Designing a minibinder against 30S ribosomal protein S23

The binder covers a mostly helical surface of 30S ribosomal protein S23, where nonpolar side chains and small alanines and serines lie among lysines, arginines and a glutamate. Structures and changes in binding alike are computed here, not measured.

Target sequence: MVYQFLFEKLNVWIDPKELVKLTYLVTKEFPIEEKYGLTNQLRRASISVASNLAEGTSRNTNKDKAHFTTLSFSSLMEVLNQIIIAKELGFLNENNYQKTRTQIENISNKLNALRKVQLNK

Starting binder, 73 residues with four helices: HLSYDERLFRAARKIARAMDEAVAAGKPPLTAKDLFDRFDRRDQIVRDGIGLALLAQPEGLEGLEKFIDEVQQ

Modelled complex:
């Protein structure tokens, strides 16, 4: 309960759950040859969005919290880069690309807002 | 030879179970700090498992199993 204060108020962690779910579902359609390539990379990067946010909530200082918010944002950009590649290679159709990109953009905006709040303290 | 997903879900289940046990014992809910202190945070699978277990709250292990079922269908 206490660990749910700030970023839940900004709704930033709810969307990572949906991103992880979406990433797992869309990568089921990737060629089996990508099992240890793009499939694994996308799934791990999407999980890292959440794990970095979680680690930030365990830290004492706003500077440390903001550092992990930045790491979460970096993981999110990795997801973006990988879905761009997957689309260019034909593994990810336009509809699923746009769905995933929209989720990434929403999370990106919330992470930026969270980081600003953390640094103003 | 367990895959990343199998290791992740195994770790997340163990963590969610510990969270449920604290609540069932009438103890304060485990915080993210409690989890990172209790489980080996140097292990990336464990850190990822903590993240996933926290995403499944407040439903606990039941919510995590529902999520895992949805993504494994």
């Amino acid at each position: 309960m206490v660990y749910q204060f700030l970023f839940e108020k900004l709704n930033v962690w709810i969307d990572p759950k949906e991103l992880v779910k979406l990433t797992y579902l869309v990568t089921k359609e990737f060629p089996i040859e990508e099992k240890y390539g793009l499939t694994n990379q996308l799934r791990r990067a999407s999980i890292s969005v959440a794990s970095n946010l979680a680690e930030g909530t365990s830290r004492n200082t706003n500077k440390d919290k903001a550092h992990f918010t930045t790491l979460s944002f970096s993981s999110l950009m990795e997801v973006l880069n990988q879905i761009i590649i997957a689309k260019e290679l034909g593994f990810l159709n336009e509809n699923n690309y746009q769905k995933t990109r929209t989720q990434i953009e929403n999370i990106s905006n919330k992470l930026n807002a969270l980081r600003k709040v953390q640094l103003n303290k | 030879h367990l895959s990343y997903d199998e290791r992740l879900f195994r770790a997340a289940r163990k963590i969610a179970r510990a969270m449920d046990e604290a609540v069932a014992a009438g103890k304060p809910p485990l915080t993210a700090k409690d989890l990172f202190d209790r489980f080996d945070r140097r292990d990336q699978i464990v850190r990822d498992g903590i993240g996933l277990a926290l995403l499944a709250q407040p439903e606990g292990l039941e919510g995590l199993e529902k999520f895992i079922d949805e993504v494994q269908q």

Each trial mutates the parent, meaning the best design so far. Target residues are identified as such; all others belong to the binder.

Trial 1. Does Ser3→Thr + Arg10→Ile + Ile15→Val leave binding unchanged? Prediction: Yes, about unchanged, and the parent stays. Positions 10 and 15 in helix 1 make no lasting target contact before or after, while Thr3, in a loop, only grazes target Lys35 and Tyr36. Elsewhere, Leu54 trades target Ala54 for Trp13.

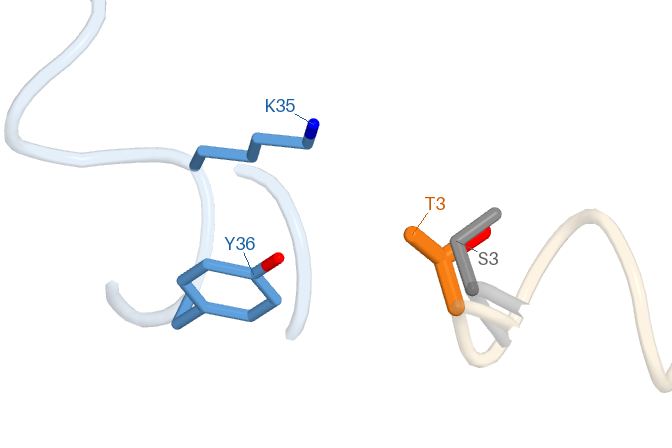
Ser3→Thr near target Lys35 and Tyr36, with the old side chain gray, the new one orange and target residues blue. Each close-up shows one of several predicted models, with close polar atoms joined by dashes; the text goes by what most predictions agree on, which may be fewer bonds.

Trial 2. Were the binder to carry Tyr4→Ser, how would it fare? Prediction: Likely far worse than the parent. Tyr4 in helix 1 rests against target Arg44, and with serine no reliable bound arrangement emerges. Serine may be too short to reach the arginine.

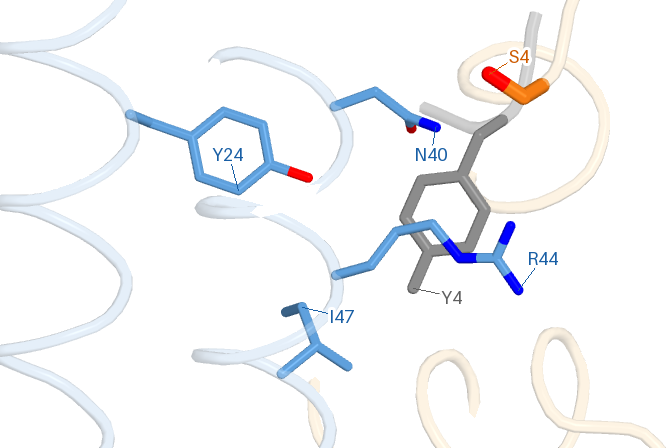
Tyr4→Ser overlaid on the parent's pose, with target Tyr24, Asn40, Arg44 and Ile47.

Trial 3. What is the expected effect of Tyr4→Phe + Ala32→Pro + Arg41→Pro? Prediction: Diminished binding. The binder docks differently: position 4 moves from target Arg44 to Asn109, and position 32 in helix 2 loses its faint contacts. Loop residue 41 exchanges a salt bridge with target Glu55 for packing against target Tyr3 and Phe7. Losing that charge pair may matter, but no mutation is tested alone.

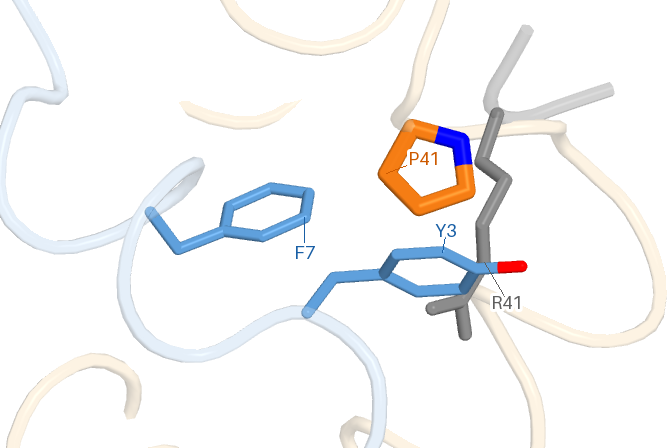
Arg41→Pro with target Tyr3 and Phe7, the parent overlaid on the new pose.

Trial 4. With Lys33→Arg + Phe36→Met + Asp48→Asn, does the binder become less sticky? Prediction: Yes, much less sticky. In the parent's helix 2, Lys33 meets target Ser58, and Phe36 covers target Ala54, Glu55 and Ser58. Asp48 in helix 3 lies against target Ile47 and hydrogen-bonds to target Ser51. Though each substitution looks mild, the variant cannot be placed with confidence, and the blame cannot be apportioned.

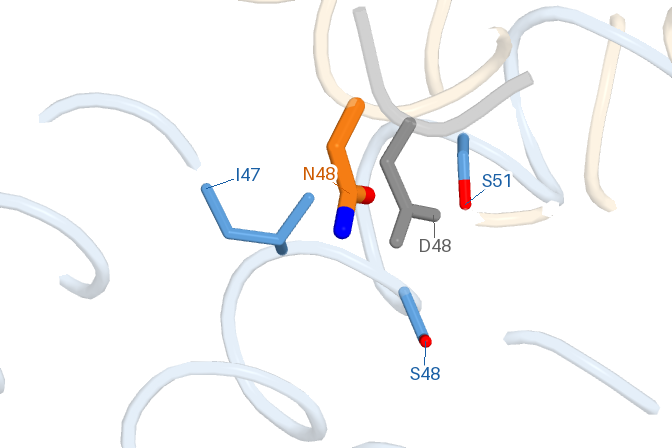
Asp48→Asn overlaid on the parent's pose, with target Ile47, Ser48 and Ser51.

Trial 5. If built, would the Leu55→Tyr variant beat the parent? Prediction: Probably not; it would fall short. Leu55 in helix 3 nestles among target Trp13, Pro16, Lys17 and Ala50. Tyrosine loses target Trp13, and Leu54 loses target Ala54, suggesting that a rigid ring fits this site poorly.

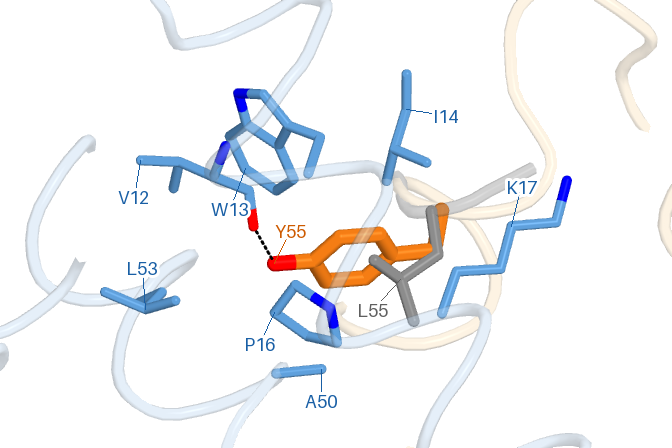
Leu55→Tyr among target Trp13, Pro16, Lys17 and Ala50.

Trial 6. Does Tyr4→Gln retain, exceed or fall short of the parent's binding? Prediction: It roughly retains it, and the parent stays. The binder shifts, Gln4 just brushes target Asn40 and Arg44, and Leu8 leaves target Ile47. Set beside serine, this suggests that side-chain length matters more here than a ring.

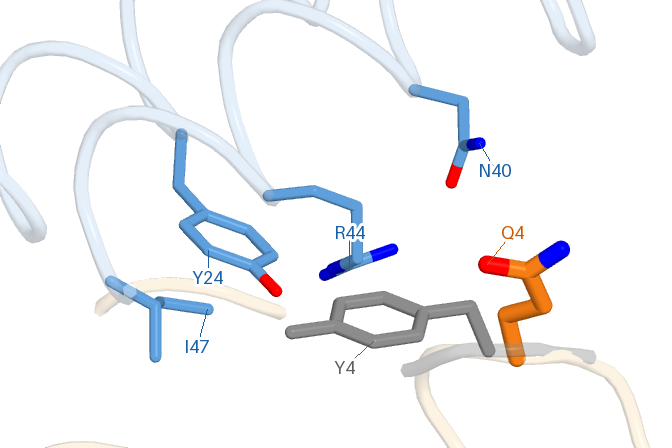
Tyr4→Gln with target Tyr24, Asn40, Arg44 and Ile47.

Trial 7. Does Phe36→Leu leave binding unchanged? Prediction: No, binding drops sharply. Phenylalanine spans target Ala54, Glu55 and Ser58, whereas leucine holds no stable contact and the binder sits differently. A broad, flat ring probably covers this patch better than a branched chain.

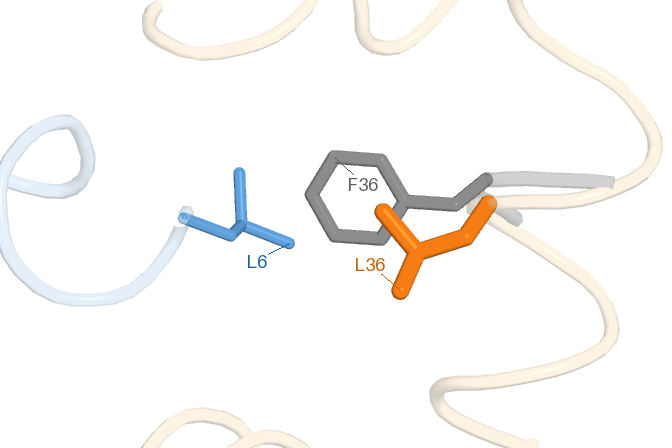
Phe36→Leu with target Leu6, the parent overlaid on the new pose.

Trial 8. How would a binder carrying Val71→Trp fare? Prediction: Likely worse than the parent. Val71 in helix 4 touches target Lys21 and Tyr24 and makes a backbone hydrogen bond to target Lys28. Tryptophan keeps these and adds target Val20, but Phe9 loses target Tyr24. The extra bulk may disturb its neighbor's packing.

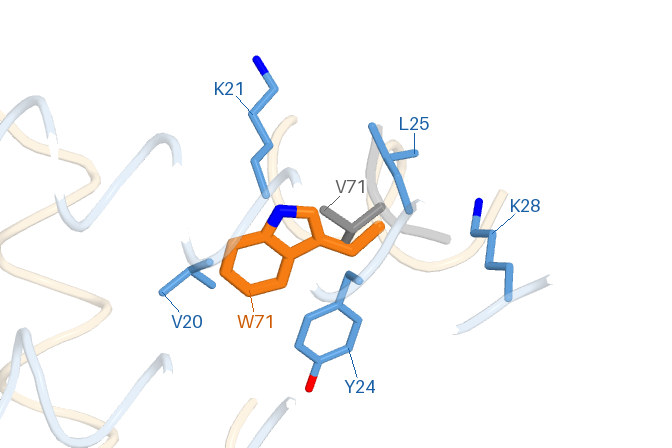
Val71→Trp with target Val20, Lys21, Tyr24 and Lys28.

Trial 9. What effect is expected from Tyr4→Gln + Asp48→Tyr + Gly51→Tyr? Prediction: Greatly diminished binding. No convincing complex is found. Gln4 is tolerated alone, so suspicion falls on helix 3. There, one tyrosine replaces the aspartate that bonds to target Ser51, and the other may lack room where Gly51 skims target Ala50, Ser51 and Ala54.

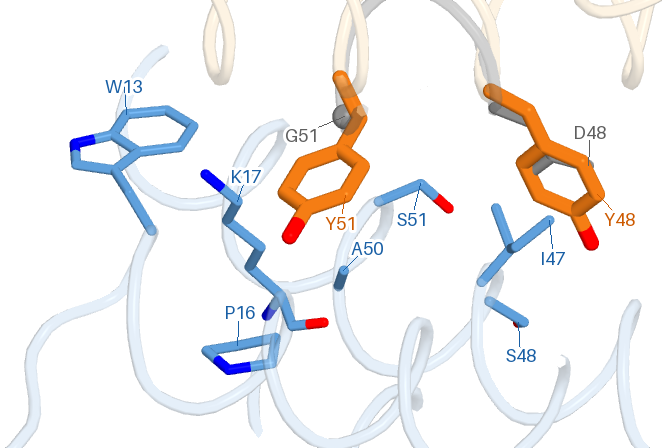
Asp48→Tyr + Gly51→Tyr with target Trp13, Ile47, Ala50 and Ser51.

Trial 10. Does Tyr4→Glu + Ala32→Tyr + Gln73→Trp make the binder less sticky? Prediction: Yes, far less. In the parent, Tyr4 meets target Arg44, Ala32 grazes target Ala54, Thr57 and Ser58, and terminal Gln73 makes a backbone hydrogen bond to target Lys28. The variant's placement is too uncertain to reveal a cause, though crowding at position 32 is possible.

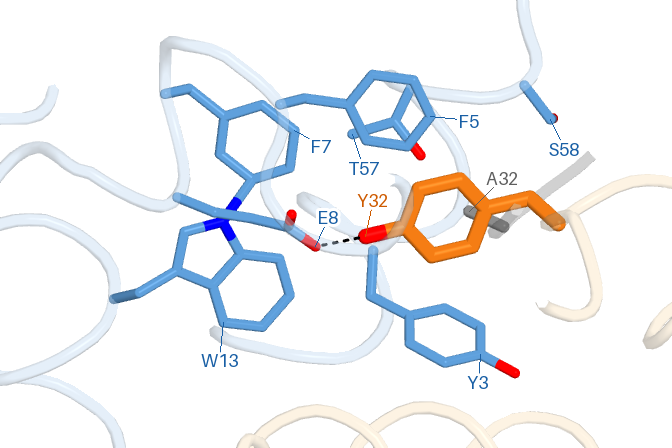
Ala32→Tyr with target Phe7, Trp13, Thr57 and Ser58.

Trial 11. If built, would Arg10→Ile + Pro58→Asp + Phe67→Trp beat the parent? Prediction: Most likely, yes, and it becomes the parent. In helix 4, Trp67 keeps phenylalanine's contacts with target Val20 and Lys21 and also reaches target Tyr24. Leu54 gains target Trp13, and Leu55 gains target Val20. Positions 10 and 58 still make no lasting contact, so the larger ring is a plausible cause, though not isolated.

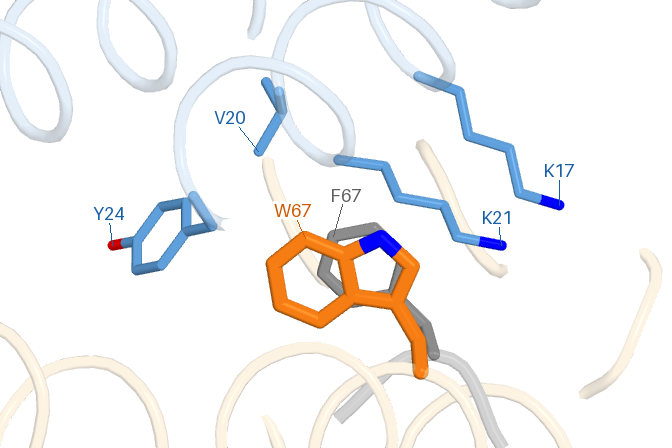
Phe67→Trp with target Lys17, Val20, Lys21 and Tyr24.

Trial 12. Does Trp67→Gln retain, exceed or fall short of the parent's binding? Prediction: It falls far short. Packing across target Val20, Lys21 and Tyr24 gives way to a hydrogen bond with that lysine, which loses its salt bridge to the binder's Glu70. Although Leu64 and Ile68 pick up contacts, these apparently cannot replace the aromatic surface.

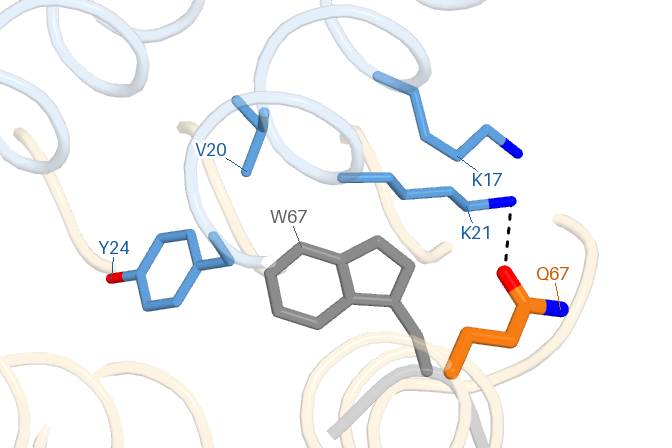
Trp67→Gln with target Lys17, Val20, Lys21 and Tyr24.

Trial 13. Does Leu55→Phe leave binding unchanged? Prediction: No, binding goes down. Position 55 loses target Trp13 and Val20, Trp67 loses target Tyr24, and Glu59 loses its salt bridge to target Lys17. Since tyrosine also fares worse, the ring itself is the likely problem.

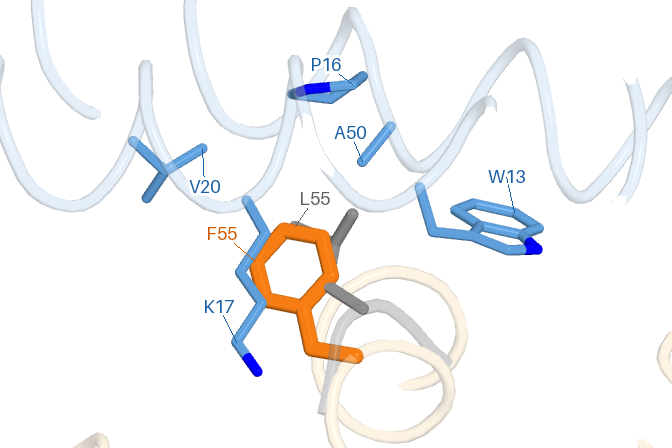
Leu55→Phe among target Trp13, Pro16, Lys17, Val20 and Ala50.

Trial 14. Were the binder to carry Asp48→Thr + Leu55→Met + Ala56→Trp, how would it fare? Prediction: Likely better, and it becomes the parent. In helix 3, Ala56 scarcely reaches target Lys17, whereas Trp56 lies against target Lys17 and Lys21, whose long hydrocarbon stems may suit a ring. Met55 trades target Trp13 for Ile47. Thr48 lacks aspartate's hydrogen bond to target Ser51, though Arg47 gains a backbone bond there.

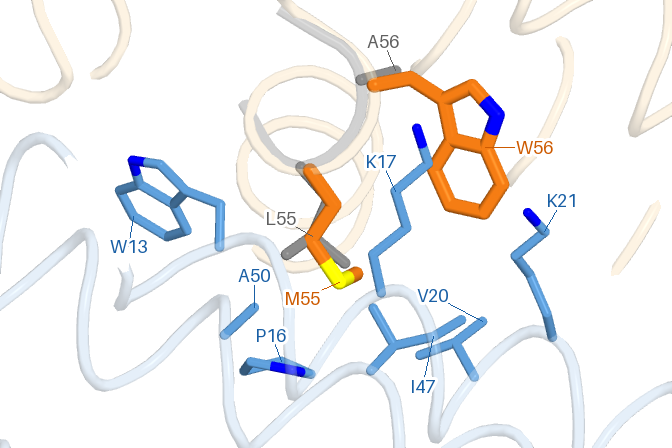
Leu55→Met + Ala56→Trp with target Pro16, Lys17, Val20, Lys21 and Ile47.

Trial 15. What is the expected effect of Thr48→Asp? Prediction: Enhanced binding, and this variant becomes the parent. Aspartate restores the hydrogen bond to target Ser51, probably the key to the gain. Leu8 regains target Ile47 as Leu52 and Met55 release it. The previous improvement therefore seems to come from Met55, Trp56 or both, despite the threonine.

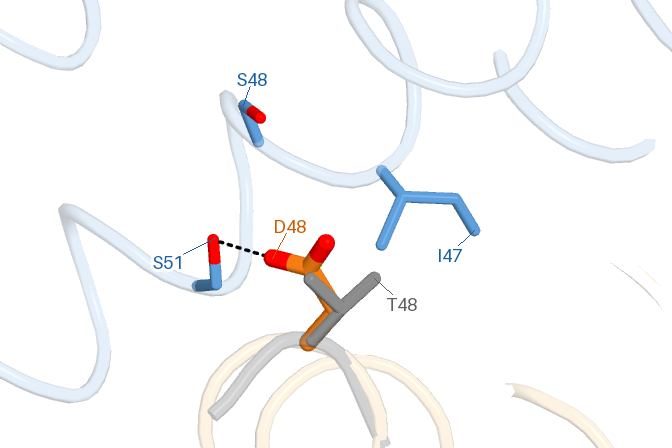
Thr48→Asp with target Ile47, Ser48 and Ser51.

Trial 16. With Tyr4→Phe + Ala32→Pro + Met55→Leu, does the binder become less sticky? Prediction: No, about equally sticky, and the parent stays. Phe4 keeps target Arg44, Pro32 settles against target Thr57, and Leu55 recovers target Trp13. Tolerance of the first two mutations points toward Arg41→Pro as the trouble in trial 3, although the backgrounds differ.

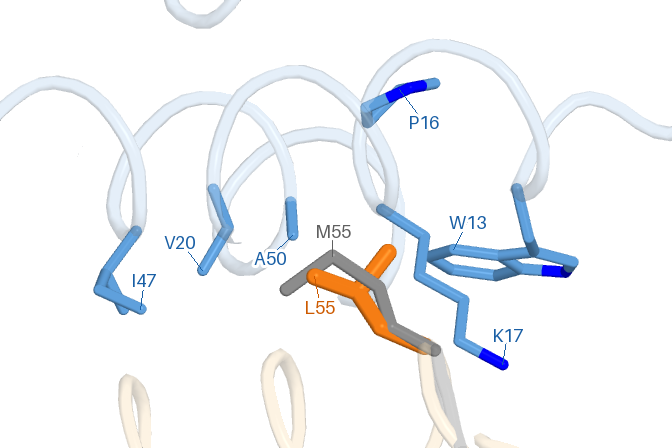
Met55→Leu among target Trp13, Pro16, Lys17, Val20 and Ala50.

Trial 17. If built, would Trp56→Tyr beat the parent? Prediction: Probably not; they would be about even, so the parent stays. Tyrosine keeps target Lys17 but loses target Lys21, suggesting that covering the former is enough.

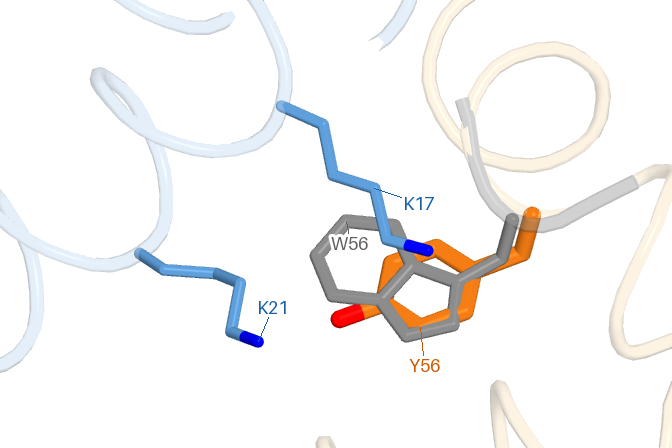
Trp56→Tyr with target Lys17 and Lys21.

The best design comes from trial 15. It carries Arg10→Ile + Leu55→Met + Ala56→Trp + Pro58→Asp + Phe67→Trp, has a confidently modelled interface, and is predicted to bind far better than the start.

Final sequence: HLSYDERLFIAARKIARAMDEAVAAGKPPLTAKDLFDRFDRRDQIVRDGIGLALMWQDEGLEGLEKWIDEVQQ

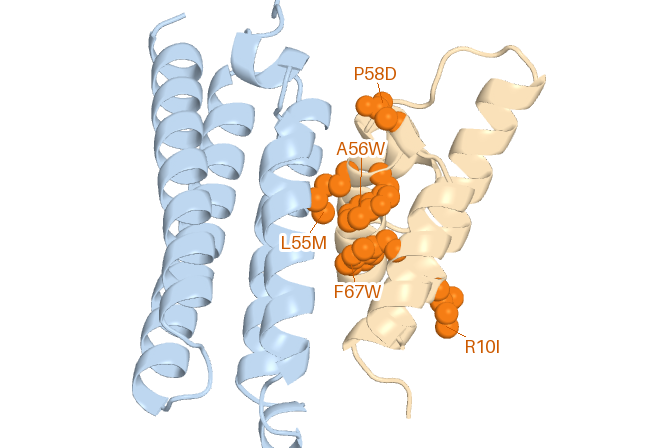
The final complex, with the target pale blue, the binder pale orange and side chains that differ from the start as orange spheres.

Against this target, the predictions favor aromatic side chains at three binder positions: Phe36 over target Ala54 and Glu55, Trp67 across target Val20, Lys21 and Tyr24, and probably tryptophan or tyrosine at 56 against target Lys17. They favor leucine or methionine at 55, beside target Pro16, Val20 and Ala50, and aspartate at 48 to hydrogen-bond with target Ser51. Position 4, near target Arg44, accepts tyrosine, glutamine and apparently phenylalanine. On weaker evidence, Arg41 is worth keeping for its salt bridge to target Glu55.

The predictions disfavor serine at 4, leucine at 36, threonine at 48, aromatic rings at 55, glutamine at 67 and tryptophan at 71. Tyrosine at 32, 48 or 51 is also suspect, though tried only alongside other mutations. Added bulk seems to help where it covers more of the target and to hurt where the fit is already close.